We began with a 120-residue nanobody resting against a helix of its target, a type II toxin-antitoxin system HicB family antitoxin from Nitrososphaera sp., or possibly one domain of it. All complexes here were models, and all binding outcomes were computed from them rather than measured.

Target sequence: MPVKVGKKTYTARVHHDKKEKYAYSGKCVELPAAITAGRTMDELKKNMKEAIQLVLKATKDVPSKPQLA

Starting nanobody: QVQLQESGGGLVQPGGSLRLSCAASGSSEIPPYMGWYRQDPGKGRELVALINKYGRTLYAGSVKGRFTISRDNAKNTVYLEMSSLKPEDTAVYYCNADDGFDPEDSTEFWGQGTQVTVSS

The predicted pose of the binder on its target:
Amino acid sequence: MPVKVGKKTYTARVHHDKKEKYAYSGKCVELPAAITAGRTMDELKKNMKEAIQLVLKATKDVPSKPQLA
Amino acid sequence: QVQLQESGGGLVQPGGSLRLSCAASGSSEIPPYMGWYRQDPGKGRELVALINKYGRTLYAGSVKGRFTISRDNAKNTVYLEMSSLKPEDTAVYYCNADDGFDPEDSTEFWGQGTQVTVSS
Repeated sequence: MPVKVGKKTYTARVHHDKKEKYAYSGKCVELPAAITAGRTMDELKKNMKEAIQLVLKATKDVPSKPQLA
Repeated sequence: QVQLQESGGGLVQPGGSLRLSCAASGSSEIPPYMGWYRQDPGKGRELVALINKYGRTLYAGSVKGRFTISRDNAKNTVYLEMSSLKPEDTAVYYCNADDGFDPEDSTEFWGQGTQVTVSS
């Protein structure tokens, strides 16, 4: 399942388990920390976009490097 | 321009608890992201916790299960509830906000930092 975030497209692996309330689960191939689920495929895609955005925010370089002397 | 004001830091014994607060001002819209980073002297800054405006959270592995991030969108304030504190949690804690969801089209804002010291 492709998921577009900004200018890049990410790949989500989807698993469907009919026995679960959240029957659709996904993990981003490029960003393994982006893991989520949904009741429908549409909900999973929305949740995966948010999970990818959050992981990208978490890994964004920040200007902390000169250390406080 | 978003301005961030932290509070709630201090000295606490191991196993203790603290609650950090960070109020955002200077924007007509709530920031898509708010969060907490921490930094030891002479080391790089590390992520502690993030929350988006819809309530989705992400935690560093070292704090998961001990720390809880939350936000009150009406007050434009983010909180970090810290429990089971360890000496390794000693750091300056920085509030962070981001005004965009997409990494290419966003600006980050930082607070001044609040010291948390965990020592007997």

Numbering runs sequentially along each chain, without an antibody scheme. The binder's CDR2 loop laid Leu50 and Leu58 over a nonpolar patch formed by target Leu54, Val55 and Ala58, and paired its Arg56 with target Glu50. From CDR1, Tyr33 lay against the same helix. In CDR3, Asp98 and Glu108 formed salt bridges with target Lys57 and Lys60, while binder Asp102 reached target Gly6 in a nearby loop.

Each variant was made from, and compared with, the best design so far, which we'll call the reference.

## Variant 1: L58Y

With L58Y in CDR2, predicted binding improved. Leucine had touched target Leu54, Val55 and Ala58, and tyrosine kept Leu54 and Ala58. Elsewhere, binder Asp102 gained a hydrogen bond to target Gln53. The broad ring may have covered the patch better, though the local contacts did not show why. Tyr58 was carried forward.

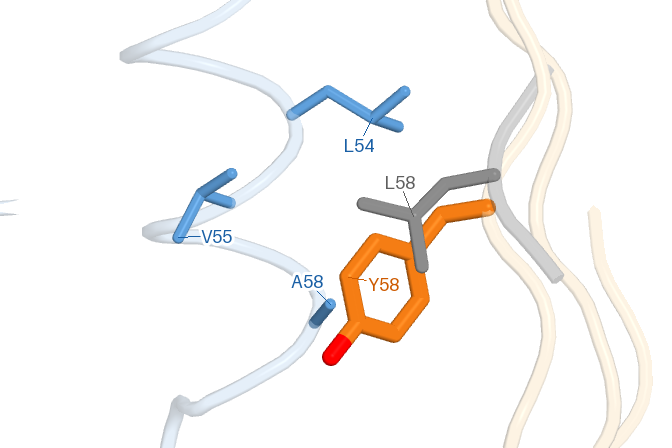
L58Y, with the old side chain in gray, the new one in orange, and target Leu54, Val55 and Ala58 in blue. Here and below, any dashes link polar atoms that lie close in one sampled model; the text goes by what most predictions agree on, which may be fewer bonds.

## Variant 2: Y33F

The CDR1 edit Y33F left predicted binding essentially unchanged. Both rings lay against target Gln53, Leu54 and Lys57, suggesting that the hydroxyl added little in this setting. The reference kept its tyrosine.

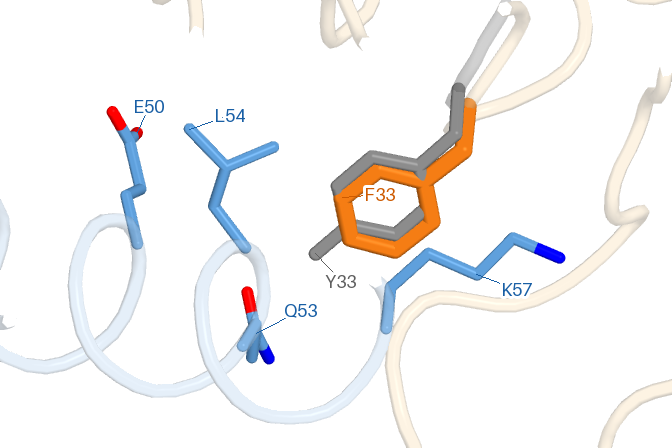
Y33F beside target Gln53, Leu54 and Lys57.

## Variant 3: Y58D/D102G

The pair Y58D/D102G greatly underperformed in silico and was dropped. Binder Tyr58 had covered target Leu54 and Ala58, while binder Asp102 had touched target Gly6 and hydrogen-bonded to Gln53. The variant could not be placed reliably, so we could neither read its contacts nor divide the blame.

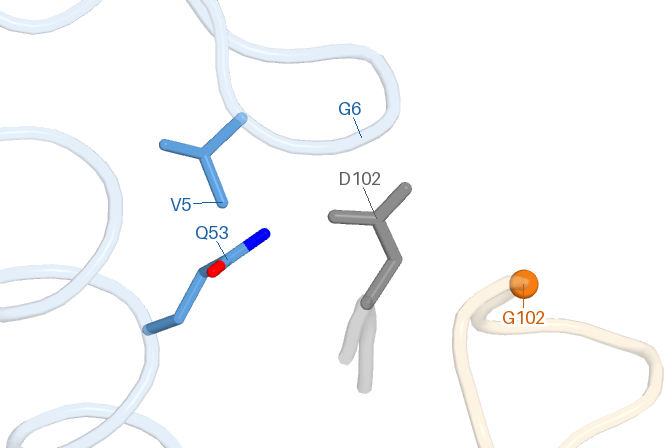
D102G, laid onto the reference's pose, near target Val5, Gly6 and Gln53.

## Variant 4: D102Y

On its own, D102Y in CDR3 sharply reduced predicted binding. A bulky ring replaced the small acid that had met target Gly6 and Gln53, and no trustworthy arrangement of the complex emerged. Either added size or lost charge could have mattered. Asp102 stayed.

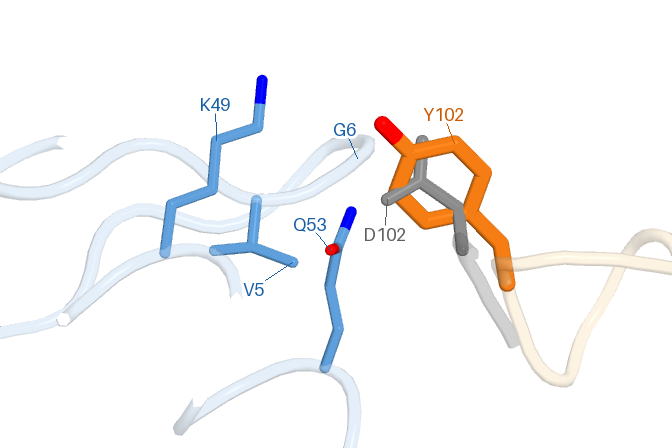
D102Y with target Val5, Gly6, Lys49 and Gln53.

## Variant 5: R56F/D102I

Combining R56F/D102I was expected to reduce affinity greatly, and neither edit was kept. Binder Arg56 had hydrogen-bonded to target Thr36, and binder Asp102 to target Gln53. Neither nonpolar side chain could supply such a bond, but the modelled placement was too uncertain to show what they did instead.

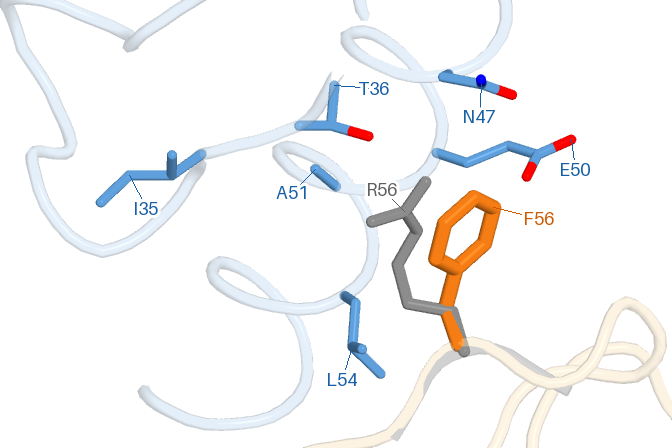
R56F, laid onto the reference's pose, near target Thr36, Glu50, Ala51 and Leu54.

## Variant 6: T107K/E108D

Farther along CDR3, T107K/E108D outperformed the reference in silico. Neither threonine nor lysine at 107 made lasting contact with the target. In the reference, binder Glu108 had paired only with target Lys57, whereas the shorter Asp108 also paired with Lys60. Binder Ser106 gained a hydrogen bond to that lysine too. Better placement of the negative charge was a plausible reason, although the edits were never separated. Both were carried forward.

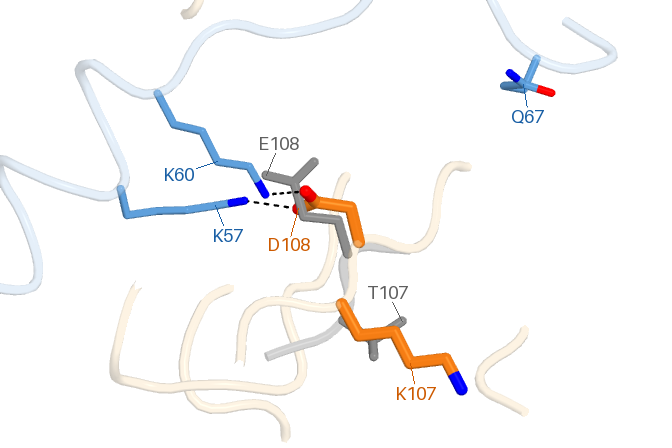
T107K/E108D with target Lys57, Lys60 and Gln67.

## Variant 7: F101E

The CDR3 edit F101E was expected to enhance affinity, and it joined the reference. Phenylalanine had rested against target Gln53, which glutamate only grazed, while binder Arg45 gained contact with target Val62. Direct contact at 101 therefore explained little. Perhaps a long, charged side chain suited the edge of this lysine-bearing site better than a greasy ring.

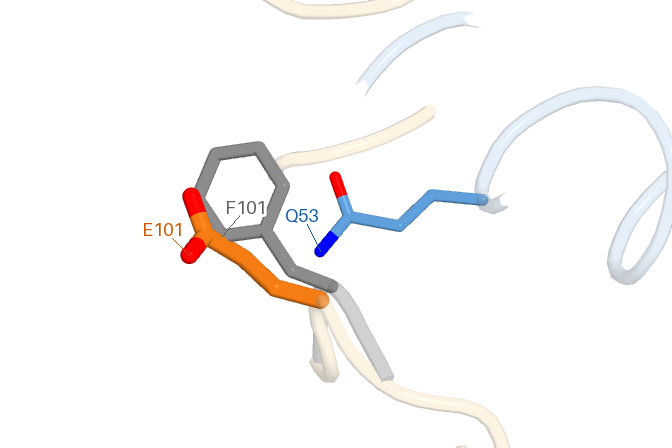
F101E beside target Gln53.

## Variant 8: Y58N

Back in CDR2, Y58N reduced predicted binding. The reference's tyrosine now spanned target Leu54, Val55 and Ala58, but asparagine reached only Leu54. A small polar group probably left the patch poorly covered, and new CDR3 contacts with target Gln53 and Lys7 did not compensate. Tyr58 stayed.

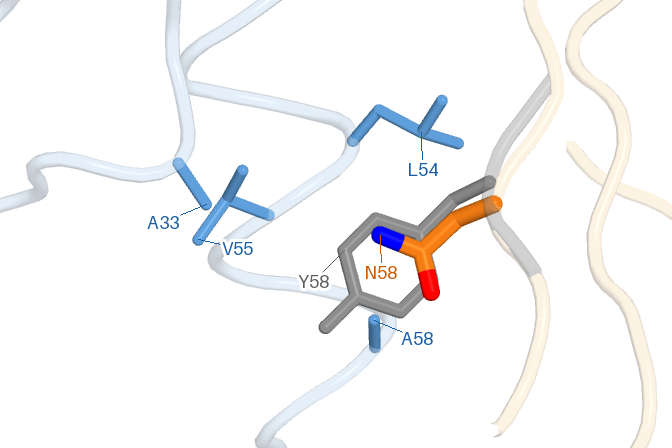
Y58N facing target Leu54, Val55 and Ala58.

## Variant 9: Y58D

Tried alone, Y58D underperformed in silico and was set aside. Like asparagine, aspartate kept target Leu54 but lost Val55 and Ala58, and it brought a charge to a nonpolar surface. CDR3 also shifted, losing side-chain hydrogen bonds while gaining backbone ones to target Lys57. Poor coverage again seemed a likely cost.

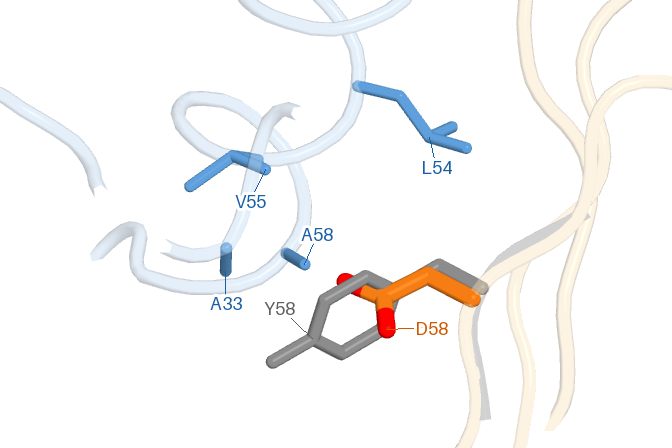
Y58D facing target Leu54, Val55 and Ala58.

## Variant 10: Y33F/E101D

With Y33F/E101D, predicted binding fell steeply, so the reference stood. The ring at 33 kept target Leu54 but traded Lys57 for Gln53, and either acid at 101 merely brushed Gln53. Binder Asp98 lost its salt bridge to target Lys60, and binder Asp102 its hydrogen bond to target Gln53. Because Y33F had been neutral earlier, the shorter acid was a suspect, but it was never tested alone.

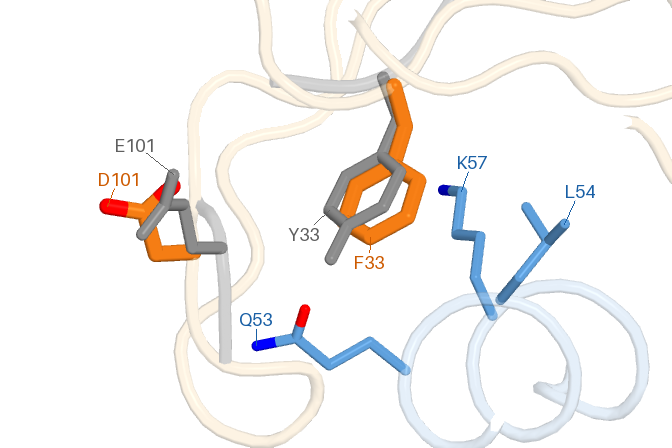
Y33F/E101D with target Gln53, Leu54 and Lys57.

## Variant 11: D98P

Near the base of CDR3, D98P was expected to reduce affinity. Aspartate had formed salt bridges with target Lys57 and Lys60, whereas proline made no persistent contact. The missing charge was the simplest explanation, though proline's rigid backbone may also have reshaped the loop. The edit was discarded.

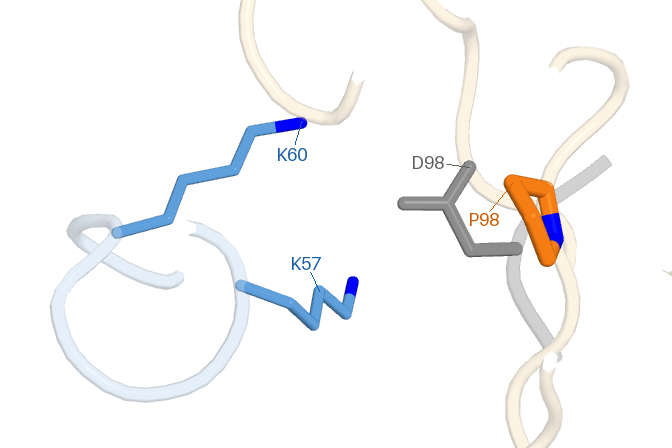
D98P opposite target Lys57 and Lys60.

## Variant 12: Y58L

Restoring the starting residue with Y58L reduced predicted binding. Leucine touched target Leu54, Val55 and Ala58 just as tyrosine had, so contact partners alone could not explain the result. Elsewhere, hydrogen bonds appeared while binder Tyr54 lost touch with target Glu50. The preference for tyrosine agreed with variant 1, and Tyr58 remained.

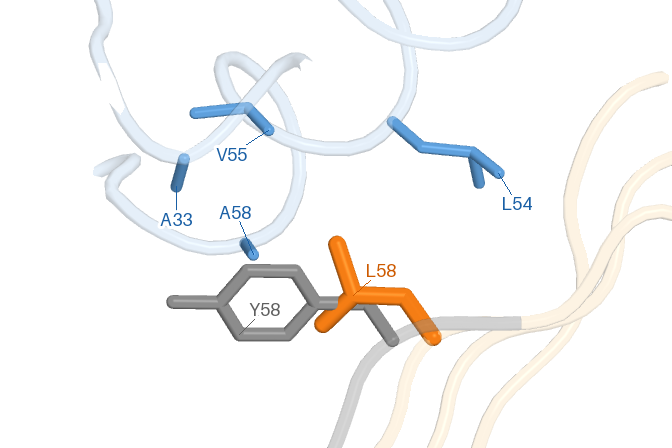
Y58L against target Leu54, Val55 and Ala58.

## Variant 13: D102I

The single edit D102I underperformed by a wide margin in silico and was rejected. Isoleucine still touched target Gly6 but lacked aspartate's hydrogen bond to Gln53. Nearby, binder Glu104 lost its hold on target Gly6 and the backbone of Lys7. This suggested that aspartate helped position the surrounding loop.

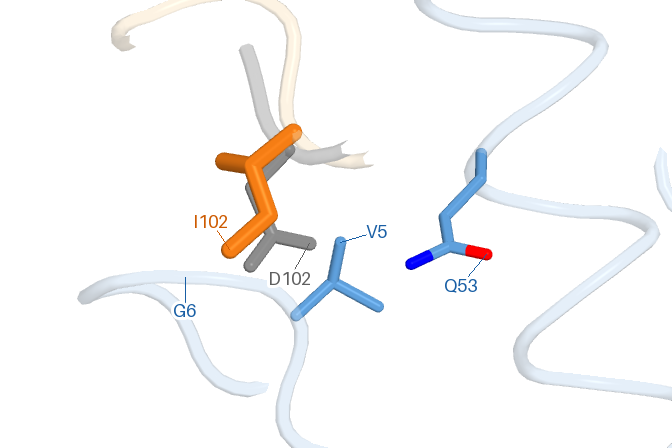
D102I near target Val5, Gly6 and Gln53.

## Variant 14: Y58L/D102I

Together, Y58L/D102I greatly reduced predicted binding, and neither was adopted. Leucine retained tyrosine's contact partners, and isoleucine touched target Val5 and Gly6. Once again, the hydrogen bond to target Gln53 disappeared, as did binder Glu104's contacts with target Gly6 and Lys7. New backbone bonds to target Lys60 did not rescue two edits that had each been unfavorable alone.

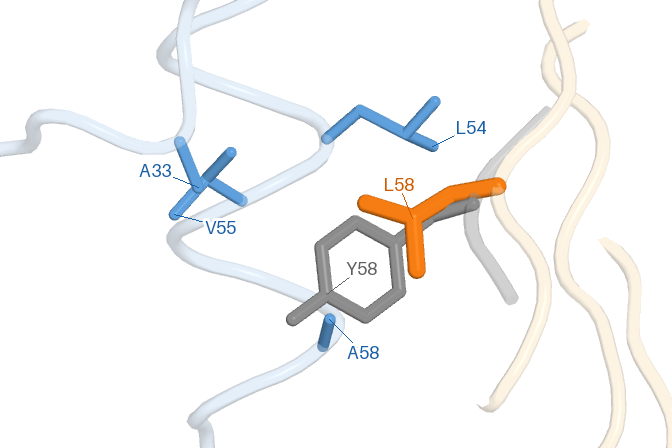
Y58L with target Ala33, Leu54, Val55 and Ala58.

## Variant 15: R56F

By itself, R56F in CDR2 was expected to reduce affinity. Arginine had paired with target Glu50, hydrogen-bonded to Thr36 and the Asn47 backbone, and stretched across Ala51 and Leu54. Phenylalanine merely leaned on target Asn47 and Glu50. The site apparently suited a long side chain with a positive, hydrogen-bonding tip, and Arg56 was retained.

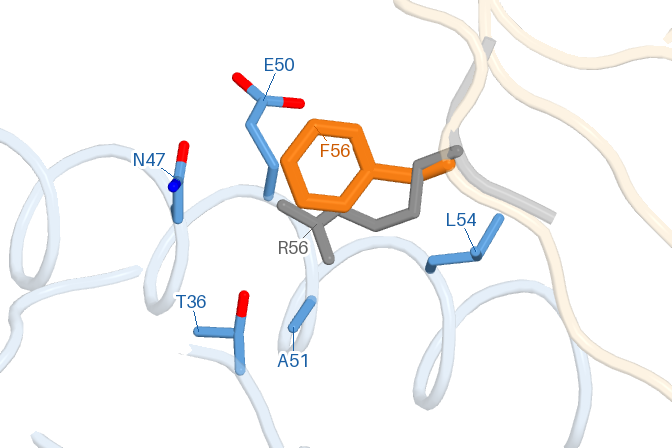
R56F among target Thr36, Asn47, Glu50, Ala51 and Leu54.

## Variant 16: Y58R

For Y58R, predicted binding was much reduced. Arginine touched target Leu54 and Val55 but missed Ala58. Binder Arg56 also lost contact with target Ala51, and binder Asp102 its bond to target Gln53. A positive charge over a nonpolar patch, close to another arginine, may have been especially costly. The reference was unchanged.

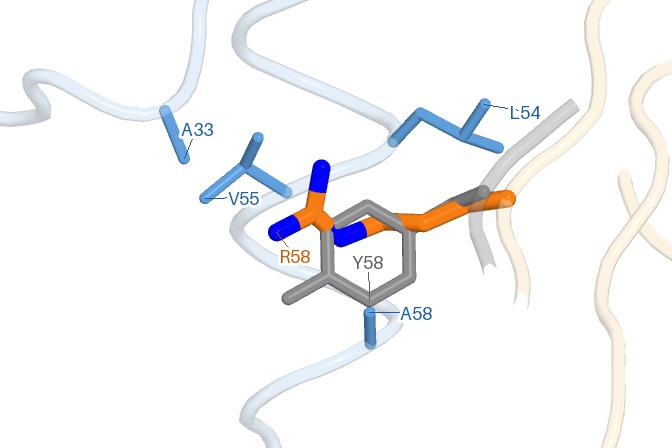
Y58R over target Leu54, Val55 and Ala58.

## Variant 17: G100E/P103V

In CDR3, G100E/P103V outperformed the reference in silico and replaced it. Glycine had made no lasting contact, whereas Glu100 hydrogen-bonded through its backbone to target Lys57. Proline had touched target Leu56, and valine added Val5 and Gln53. Binder Asp102 gave up target Gly6 and gained a backbone bond to Lys57, while binder Asn96 lost its own bond to that lysine. The loop may have settled into a better fit, but neither edit could be credited separately.

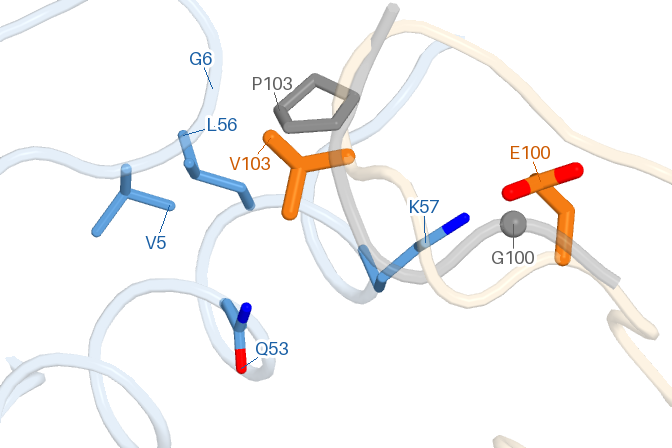
G100E/P103V with target Val5, Gln53, Leu56 and Lys57.

## Variant 18: E101I

The neighboring edit E101I was expected to reduce affinity substantially. Glutamate had only skimmed target Lys57, and isoleucine made similarly faint contact with Gln53 and Lys57, leaving the large effect unexplained. Lost electrostatic attraction or an exposed greasy side chain might have contributed. Glu101 stayed.

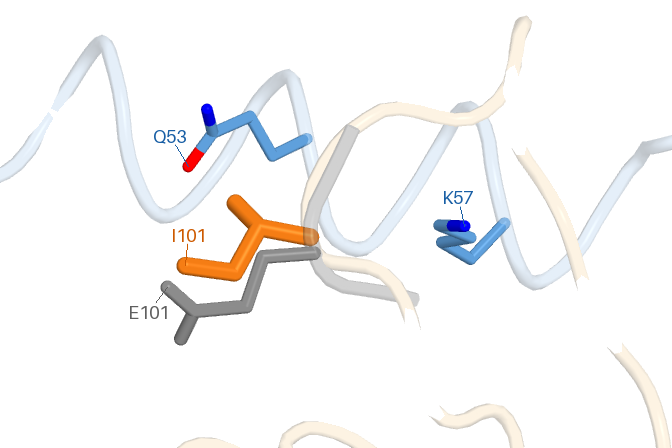
E101I beside target Gln53 and Lys57.

## Variant 19: Y54F

With Y54F in CDR2, predicted binding was about the same. Either ring rested on target Glu50, so the hydroxyl appeared dispensable. A new contact between binder Trp110 and target Pro66 brought no clear benefit, and the reference kept Tyr54.

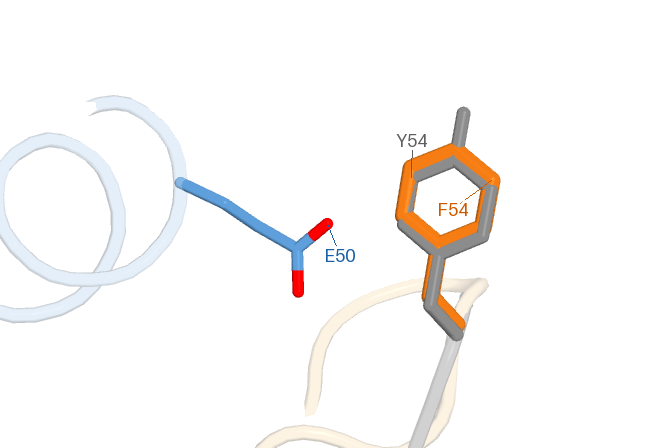
Y54F beside target Glu50.

## What this target wants from a binder

The best design overall was variant 17, which carried L58Y/G100E/F101E/P103V/T107K/E108D. It far outperformed the starting nanobody in silico, and its interface was modelled with confidence.

Final sequence: QVQLQESGGGLVQPGGSLRLSCAASGSSEIPPYMGWYRQDPGKGRELVALINKYGRTYYAGSVKGRFTISRDNAKNTVYLEMSSLKPEDTAVYYCNADDEEDVEDSKDFWGQGTQVTVSS

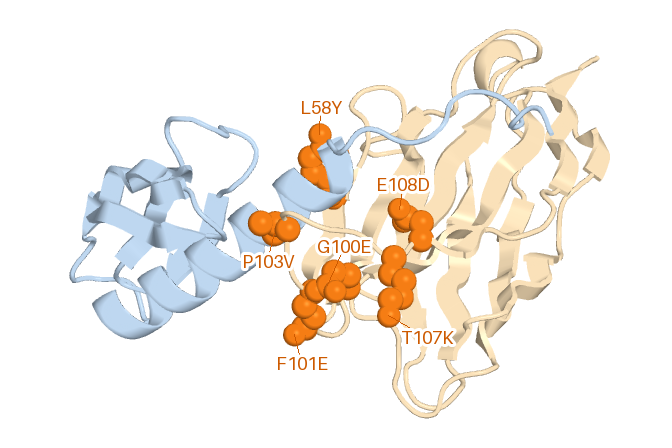
The whole final complex, with the target in pale blue, the binder in pale orange, and side chains that differ from the start as orange spheres.

So what did the predictions favor? First, they favored nonpolar cover for target Leu54, Val55 and Ala58, supplied by binder Tyr58 with help from Tyr33, Leu47 and Leu50. Tyrosine at 58 beat leucine, asparagine, aspartate and especially arginine. Beside that patch, they preferred arginine to phenylalanine at binder position 56, where it engaged target Glu50 and Thr36.

Second, they favored an acidic CDR3 around target Lys57 and Lys60, with binder Asp98 and Asp108 providing salt bridges and the loop backbone adding hydrogen bonds. The preferred loop also set Val103 against target Val5 and Leu56, although both Val103 and Asp108 arrived with a partner edit. It kept aspartate at 102 and glutamate at 101, even though the latter hardly met the target.

The predictions argued against proline at binder position 98, isoleucine at 101 and bulky uncharged residues at 102, while tolerating loss of the hydroxyl at 33 or 54 as a single edit. Overall, they favored a binder that covered the helix's nonpolar face and met the charges around it with opposite ones.